# Designing an antibody Fv against a Clostridium botulinum mobilization protein

The target is a mobilization protein from Clostridium botulinum, possibly a single domain of it (residues unprefixed): MCTNLTKTCVFRVSEKEKKDINKKAESNNLKPSEYLRKKVLEPNMNTINDLLDLRELYIKENIDITFLNKVIADLLNLQK

The starting Fv (heavy chain H:, light chain L:, each numbered sequentially): VH: EVKLVESGGDLVKPGGSLKLSCAASGFTFSSYNMSWVRQTPDKRLEWVATINADGDEKYYPDSVKGRFTISRDNAKNTLYLQIDSLKSEDTAIYFCARGQIGFEWDYWGQGTSVTVSS VL: DIVMTQSPATLSVTPGDRVSLSCRASQTILNDLHWYQQKSHESPRLLIKFASTLMSGIPSRFSGSGSGSDFTLSINSVEPEDVGVYYCQNSLYLPPTFGGGTKLEIK

Co-folded model of the target and the binder:
Amino acid sequence: MCTNLTKTCVFRVSEKEKKDINKKAESNNLKPSEYLRKKVLEPNMNTINDLLDLRELYIKENIDITFLNKVIADLLNLQK
Amino acid sequence: EVKLVESGGDLVKPGGSLKLSCAASGFTFSSYNMSWVRQTPDKRLEWVATINADGDEKYYPDSVKGRFTISRDNAKNTLYLQIDSLKSEDTAIYFCARGQIGFEWDYWGQGTSVTVSS
Amino acid sequence: DIVMTQSPATLSVTPGDRVSLSCRASQTILNDLHWYQQKSHESPRLLIKFASTLMSGIPSRFSGSGSGSDFTLSINSVEPEDVGVYYCQNSLYLPPTFGGGTKLEIK
């Protein structure tokens, strides 16, 4: 998948927030803009794990998982 | 006793159409997702359509999308597959299959044979 | 599309043998793997759902294991009526896809 980054998003933060963002980006070996883009667009891993737990409960209780599986599969594909 | 009986398979020419039927009995038909799965002459299995219990969600692979239409009549306990613009690669035995909680099928009919030949 | 690869293509055995049939998915499918048996001139029959759950009425000599991308169907003492083709099938991703099958036959 090939993506050209041609647009800019701008938002304001406090001085403390800027320092936190810079520290987190550095610890991930990313520029601050790359880190922010990743965190805003990346699926929440806690959410995926919660959905997996729910899926196992649905399987155990013999509840239809067609829609739940589609959501999980879509989220897993975004992780790639 | 769960029973699924397909009918409507025939010999047809390319570009033709068929409507397959599956009569269901022995279970509450309106409570189950239903599917069509075909087996080609080389014995490979291929899913071709699924319809949910209420009939308001339908799923197809790209290979048949736009040409196949799955439908159901819950009052008649009958599943249908309309097959249009038939191609030689559509030659197969078509099975009616009852869904469990996802895309796995616990009961299958005997199948109905569709042959597309000039 | 998820490619399901089954091996071996044909397995010739003697009654009483312990056998294992392999199924590999081209990427992780969690435990959304199902096993079917198709005897000659019959429709497929669901044996095992979600990798390891044996369907009601299936003999206990059948078992399934694995998760992620590697799965195994085991028969701990093959009987003559087990002759047929065994298919694995992914149900996590659309389209759900089948493997090419393993033919089990008696020597």

The structures and binding effects below, however plausible, are computed predictions rather than measurements.

## Design 1: L:Leu30→Ile and L:Tyr93→Phe

For binding to the target, L:Leu30→Ile with L:Tyr93→Phe is predicted to be beneficial. In CDR-L1, L:Leu30 only grazes Leu52, Arg55 and Ile72, whereas Ile settles against Leu52. In CDR-L3, Phe keeps the tyrosine's contact with Ala73 and adds Leu76, a nonpolar patch that plausibly suits a ring without a hydroxyl. L:Gln27 also gains a hydrogen bond to Asn77. Both mutations carry forward.

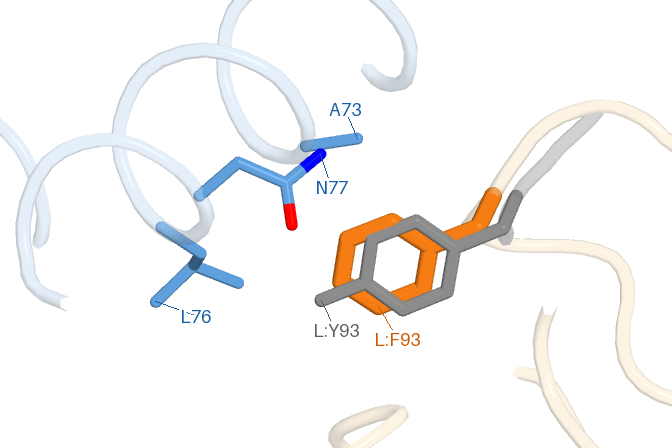
L:Tyr93→Phe beside Ala73, Leu76 and Asn77, with the old side chain gray, the new one orange and target residues blue. Throughout, dashed lines are the polar contacts of just the one model drawn; the discussion ignores those that don't recur across predictions.

## Design 2: L:Asp32→Ser and L:Phe93→Leu

With L:Asp32→Ser and L:Phe93→Leu installed, the Fv is expected to be an inferior binder. In CDR-L1, Ser trades a salt bridge to Arg55 and a hydrogen bond to Asn69 for a hydrogen bond to Arg55. L:Leu93 reaches Ala73 but not Leu76. The pose shifts, making some new contacts but breaking the hydrogen bonds from H:Ile101 to Ile65 and from L:Gln27 to Asn77 and Lys80. Design 1 stays.

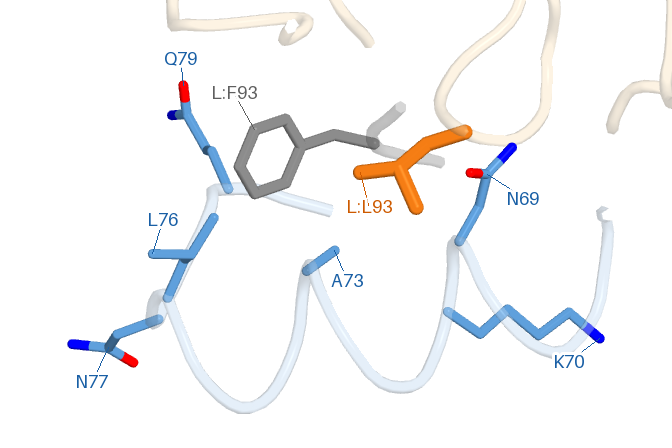
L:Phe93→Leu near Ala73, Leu76 and Asn77.

## Design 3: H:Asn33→Leu and L:Leu92→Val

Predicted binding by the H:Asn33→Leu, L:Leu92→Val variant trails far behind the best design so far. Beforehand, H:Asn33 in CDR-H1 hydrogen-bonds to Asp64, and L:Leu92 in CDR-L3 rests against Asn69. Leu cannot make that bond and Val has less reach, but the variant has no reliable placement, so neither explanation can be checked.

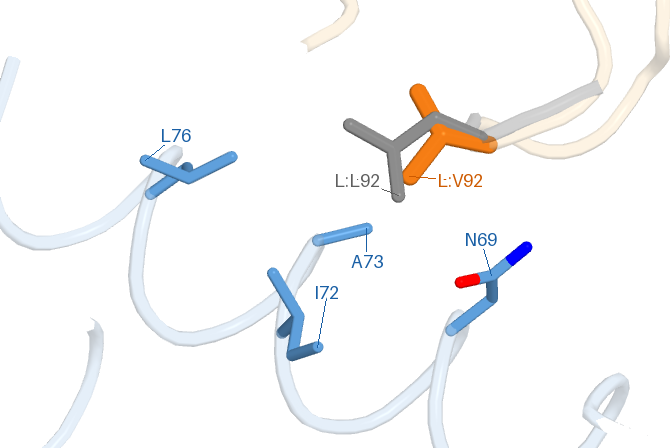
L:Leu92→Val near Asn69, Ile72 and Ala73.

## Design 4: H:Asn33→Ser, L:Phe50→Tyr, L:Ser91→Thr and L:Phe93→Leu

Together, H:Asn33→Ser, L:Phe50→Tyr, L:Ser91→Thr and L:Phe93→Leu are predicted to be strongly detrimental. Besides altering the residues that meet Asp64 and Ala73, they add a hydroxyl to the CDR-L2 ring lying against Ile59 and Ile65, and a branch to the CDR-L3 serine whose backbone bonds to Asn69. No dependable complex emerges, leaving the cause open.

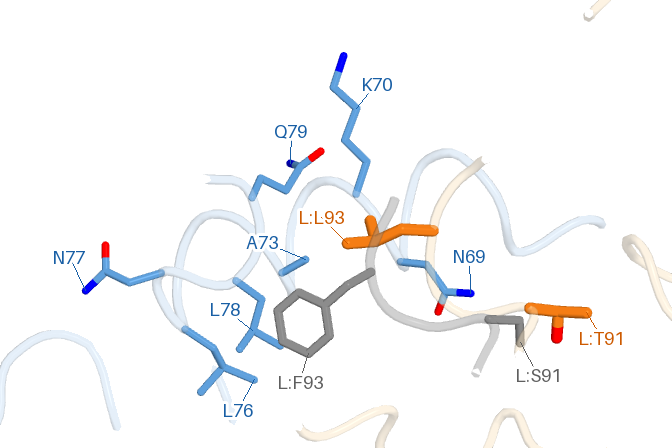
L:Phe93→Leu and L:Ser91→Thr near Asn69, Ala73 and Leu76.

## Design 5: L:Ser91→Leu and L:Leu92→Val

With L:Ser91→Leu and L:Leu92→Val installed, the Fv is expected to be a far inferior binder. Both original residues meet Asn69, one by a backbone hydrogen bond and one by packing. Moving bulk from position 92 to 91 may distort the loop, although the modelled pose is too uncertain to tell.

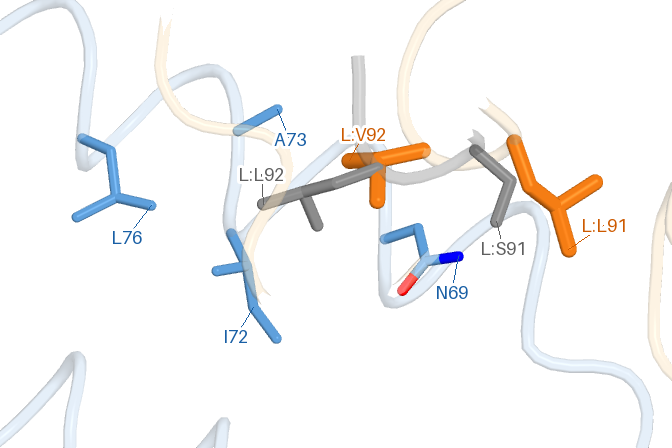
L:Leu92→Val and L:Ser91→Leu near Asn69, Ile72 and Ala73.

## Design 6: H:Ile101→Val and L:Gln27→Tyr

Predicted binding by the H:Ile101→Val, L:Gln27→Tyr variant surpasses that of the best design so far. In CDR-H3, the smaller Val gives up Ile59 and Asp64 but keeps Asn62, Ile63 and Ile65, including the backbone-to-backbone hydrogen bond with Ile65.

In CDR-L1, Tyr swaps glutamine's hydrogen bonds to Asn77 and Lys80 for one to the Leu76 backbone, and lies against Leu76 and Lys80. L:Thr28 and L:Ile30 also close in on Leu76. Covering this hydrophobic residue may explain the gain, though neither mutation is tested alone. Both carry forward.

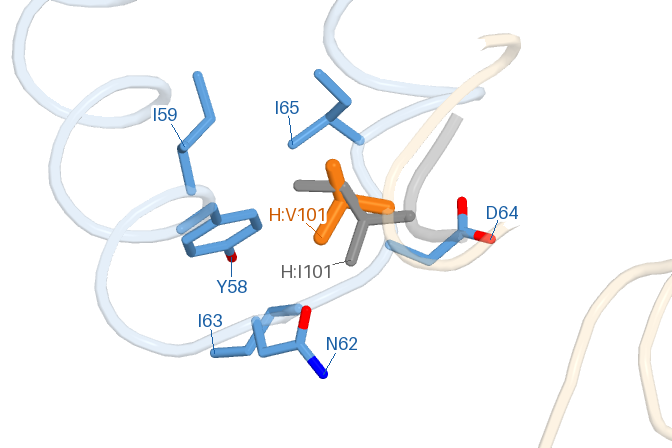
H:Ile101→Val near Ile59, Asn62, Ile63 and Ile65.

## Design 7: L:Tyr27→Gln, L:Ile30→Leu, L:Ser52→Thr and L:Phe93→Tyr

For binding, the combination of L:Tyr27→Gln, L:Ile30→Leu, L:Ser52→Thr and L:Phe93→Tyr is predicted to be strongly detrimental. Positions 27, 28 and 93 all lose Leu76, L:Leu30 keeps it but loses Leu52, and L:Ser91 no longer bonds to Asn69. Position 52 in CDR-L2 makes no lasting contact either way, so the thinner hydrophobic packing is the likelier cause. Design 6 stays.

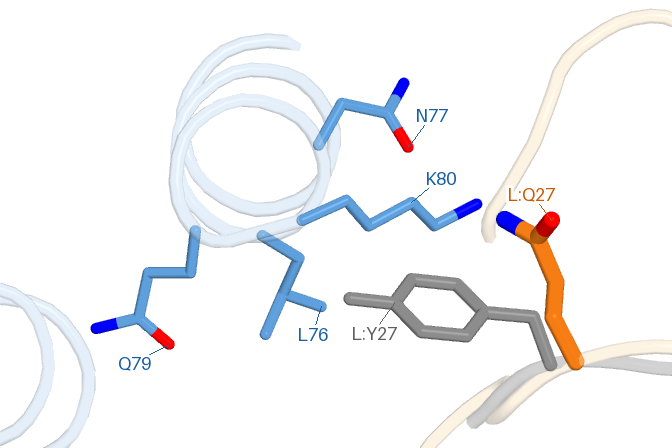
L:Tyr27→Gln near Leu76, Asn77 and Lys80.

## Design 8: H:Asn33→Ile and L:Leu33→Val

With H:Asn33→Ile and L:Leu33→Val installed, the Fv is expected to be a roughly equivalent binder. H:Ile33 leans against Asp64 instead of hydrogen-bonding to it, while the CDR-L1 mutation stays off the interface. New packing joins H:Tyr59 to Thr66, H:Val101 to Ile59 and L:Leu92 to Ile72, perhaps offsetting the lost bond. That bond thus looks dispensable, but neither mutation is kept.

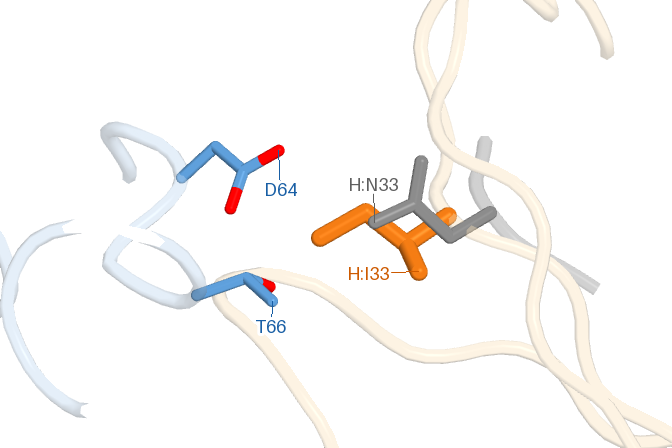
H:Asn33→Ile beside Asp64 and Thr66.

## Design 9: H:Ser31→Asn, H:Asn33→Ile, H:Gln100→Arg and L:Asp32→Ser

Predicted binding by the variant with H:Ser31→Asn, H:Asn33→Ile, H:Gln100→Arg and L:Asp32→Ser exceeds that of the best design so far. In CDR-H3, Gln makes no lasting contact, whereas the longer Arg lies along Asn62 and hydrogen-bonds to it. H:Ile33 again meets Asp64, and the extra packing of design 8 returns. Position 31 in CDR-H1 stays off the interface.

L:Ser32 again replaces the Arg55 salt bridge and the Asn69 bond with a hydrogen bond to Arg55, so a negative charge here appears optional. The Asn62 contact is a plausible source of the gain, but it is not isolated. All four mutations carry forward.

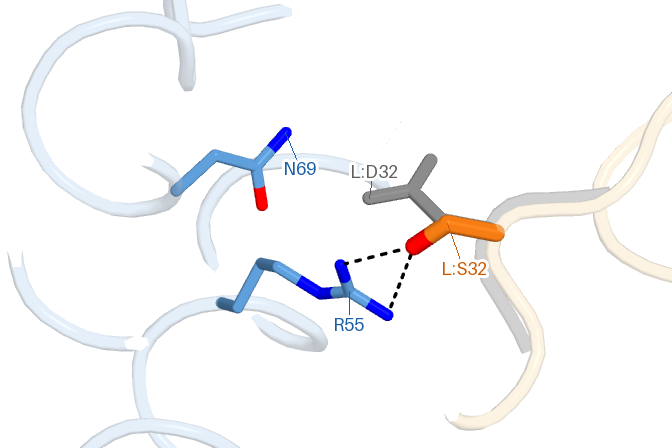
L:Asp32→Ser beside Arg55 and Asn69.

## Design 10: L:Phe50→Trp and L:Phe93→Leu

For binding, L:Phe50→Trp with L:Phe93→Leu is predicted to be highly detrimental. The ring against Ile59 and Ile65 grows, while the one spanning Ala73 and Leu76 gives way to a smaller side chain. Crowding or lost coverage could be responsible, but no trustworthy pose is available to distinguish them. Design 9 stays.

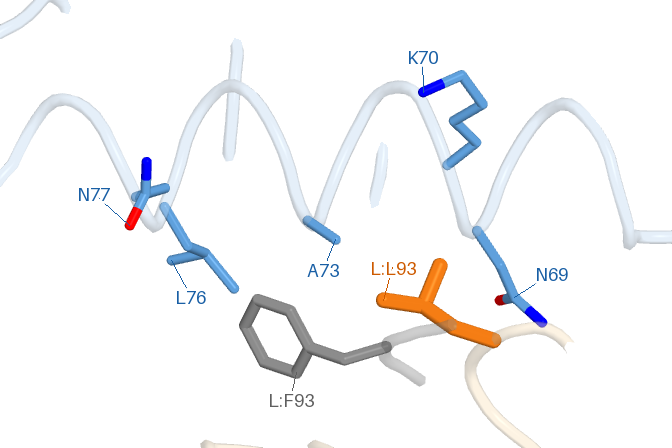
L:Phe93→Leu near Ala73, Leu76 and Asn77.

## Design 11: H:Tyr59→Ser, H:Val101→Leu, H:Gly102→Asn and L:Leu92→Thr

With H:Tyr59→Ser, H:Val101→Leu, H:Gly102→Asn and L:Leu92→Thr installed, the Fv is expected to be a much poorer binder, with no settled placement. The mutations remove the CDR-H2 ring from Thr66, reshape the residue bonded to Ile65, add a side chain where glycine skims Thr66, and put a shorter, polar residue where Leu meets Asn69 and Ile72. Any of these could matter.

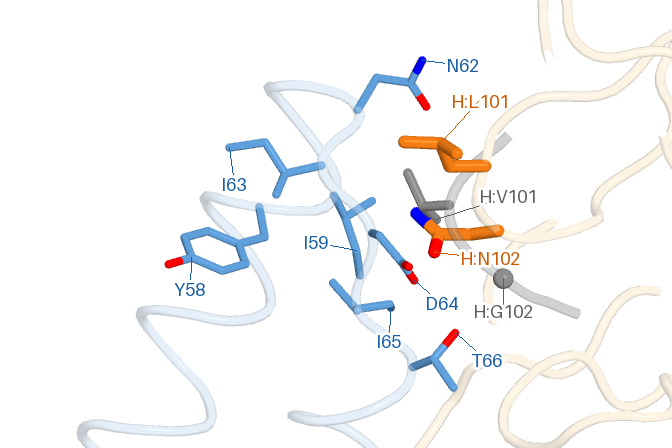
H:Val101→Leu and H:Gly102→Asn near Asn62, Ile65 and Thr66.

## Design 12: H:Arg100→Thr and L:Tyr27→Asp

Predicted binding by the H:Arg100→Thr, L:Tyr27→Asp variant trails that of the best design so far. The short Thr loses Asn62. Asp forms a salt bridge with Lys80, and L:Asn31 gains a hydrogen bond to Glu56, but positions 27, 28 and 30 all release Leu76, and H:Tyr59 leaves Thr66. The new polar contacts apparently cannot repay those losses.

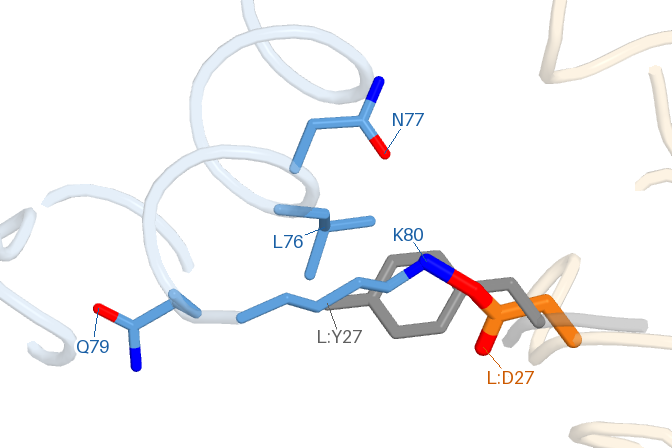
L:Tyr27→Asp near Leu76 and Lys80.

## Design 13: H:Asn52→Asp, H:Val101→Phe, H:Phe103→Val and L:Phe50→Trp

As a set, H:Asn52→Asp, H:Val101→Phe, H:Phe103→Val and L:Phe50→Trp are predicted to be strongly detrimental. H:Phe101 still meets Ile59, Asn62 and Ile65 but loses Ile63 and the backbone bond, perhaps because its bulk holds the backbones apart. H:Val103 falls short of Thr66. In CDR-H2, Asp loses asparagine's faint contact with Asp64, possibly through charge repulsion. L:Trp50 retains Ile59 and Ile65, so the visible losses lie in the heavy chain.

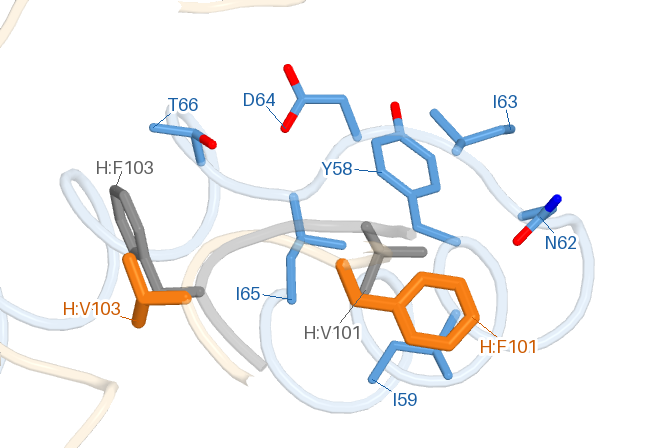
H:Val101→Phe and H:Phe103→Val near Ile63, Ile65 and Thr66.

## Design 14: H:Arg100→Gln and L:Tyr27→Gln

With H:Arg100→Gln and L:Tyr27→Gln installed, the Fv is expected to be an inferior binder. H:Gln100 only brushes Asn62. L:Gln27 hydrogen-bonds to Asn77 and Lys80 but lacks the tyrosine's packing and its bond to the Leu76 backbone. Even with L:Asn31 bonding to Glu56, the result suggests that Arg, Tyr or both earn their place.

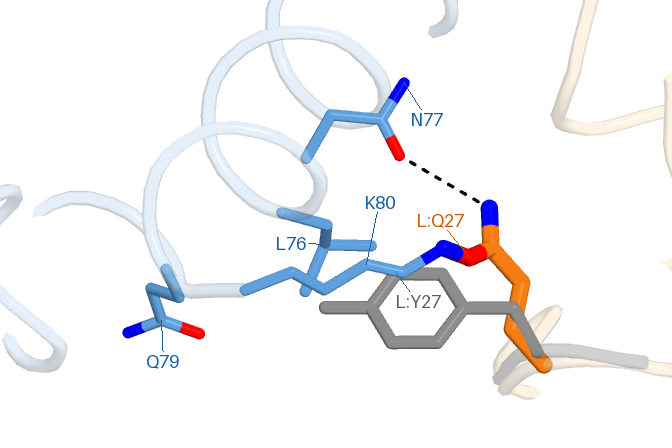
L:Tyr27→Gln near Leu76, Asn77 and Lys80.

## Design 15: L:Ile30→Glu and L:Leu92→Phe

Predicted binding by the L:Ile30→Glu, L:Leu92→Phe variant falls far below that of the best design so far, and its placement is unresolved. Glu brings a charge to where Ile touches Leu52 and Leu76, which is probably costly. Phe may also be too bulky for the space beside Asn69 and Ile72.

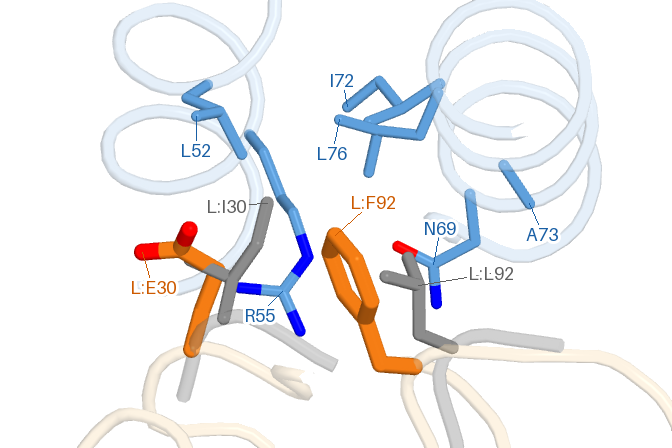
L:Leu92→Phe and L:Ile30→Glu near Leu52, Asn69, Ile72 and Leu76.

## Design 16: L:Phe50→Pro and L:Leu92→Gly

For binding, L:Phe50→Pro with L:Leu92→Gly is predicted to be severely detrimental. Pro removes the aromatic ring from Ile59 and Ile65, and Gly leaves no side chain for Asn69 and Ile72. Both could also alter loop shape, but without a credible pose this remains inference.

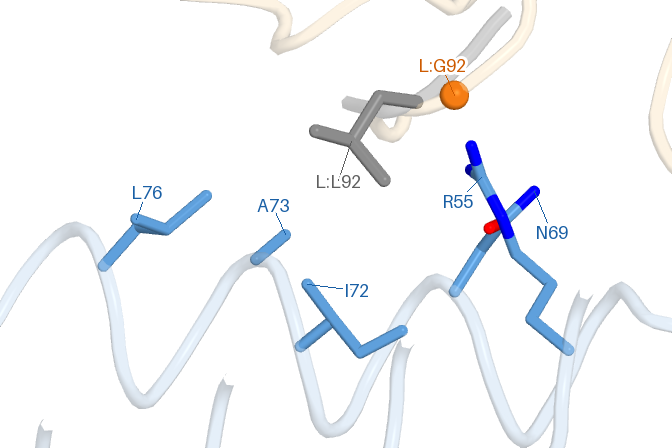
L:Leu92→Gly, laid onto the earlier design's pose, near Asn69 and Ile72.

## Design 17: H:Tyr59→Arg and L:Phe93→Met

With H:Tyr59→Arg and L:Phe93→Met installed, the Fv is expected to be a far inferior binder. Arg hardly reaches Thr66, where the tyrosine sat snugly, and Met keeps Ala73 but loses Leu76. Flexible chains seem to be poor substitutes for one or both rings.

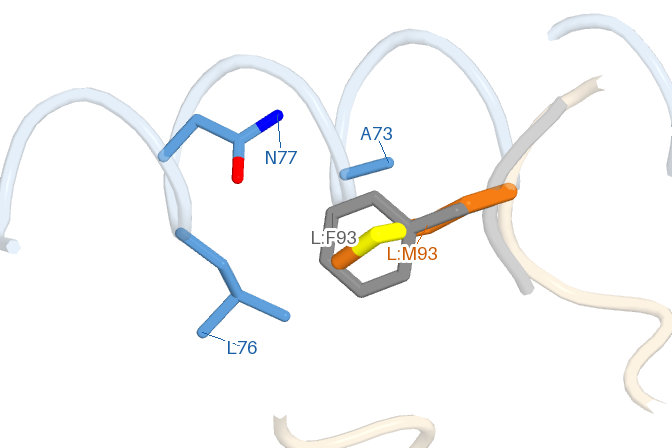
L:Phe93→Met near Ala73, Leu76 and Asn77.

## The best design and what this target wants

Design 9 is the best overall, with predicted binding far better than the start and a moderately confident interface. It carries H:Ser31→Asn, H:Asn33→Ile, H:Gln100→Arg, H:Ile101→Val, L:Gln27→Tyr, L:Leu30→Ile, L:Asp32→Ser and L:Tyr93→Phe.

Its sequence: VH: EVKLVESGGDLVKPGGSLKLSCAASGFTFSNYIMSWVRQTPDKRLEWVATINADGDEKYYPDSVKGRFTISRDNAKNTLYLQIDSLKSEDTAIYFCARGRVGFEWDYWGQGTSVTVSS VL: DIVMTQSPATLSVTPGDRVSLSCRASYTIINSLHWYQQKSHESPRLLIKFASTLMSGIPSRFSGSGSGSDFTLSINSVEPEDVGVYYCQNSLFLPPTFGGGTKLEIK

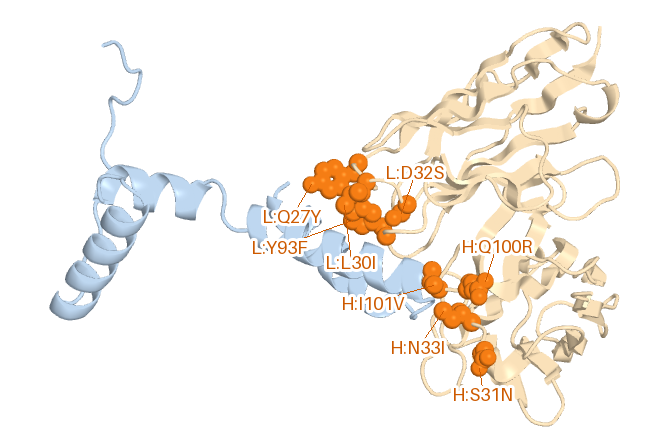
The whole final complex, with the target pale blue, the binder pale orange and side chains that differ from the start as orange spheres.

On the light chain, the predictions favor covering Leu76 and its helical neighbors: L:Tyr27 for packing plus a backbone bond, L:Thr28 alongside, L:Ile30 reaching Leu52, and L:Phe93 spanning Ala73 and Leu76. They also favor keeping L:Phe50 against Ile59 and Ile65, and L:Ser91 and L:Leu92 at Asn69. Arg55 can be met by neutral hydrogen bonds from L:Asn31 and L:Ser32.

On the heavy chain, they favor a compact, branched residue such as H:Val101 that preserves the backbone bond to Ile65, a long hydrogen-bond donor such as H:Arg100 at Asn62, and the rings of H:Tyr59 and H:Phe103 against Thr66. Either Asn or Ile at H:33 can face Asp64.

The predictions disfavor trading hydrophobic coverage for charge in CDR-L1, enlarging H:101, and replacing L:Phe50, L:Leu92 or L:Phe93. Every mutation here has companions, so these preferences are patterns across designs rather than isolated effects.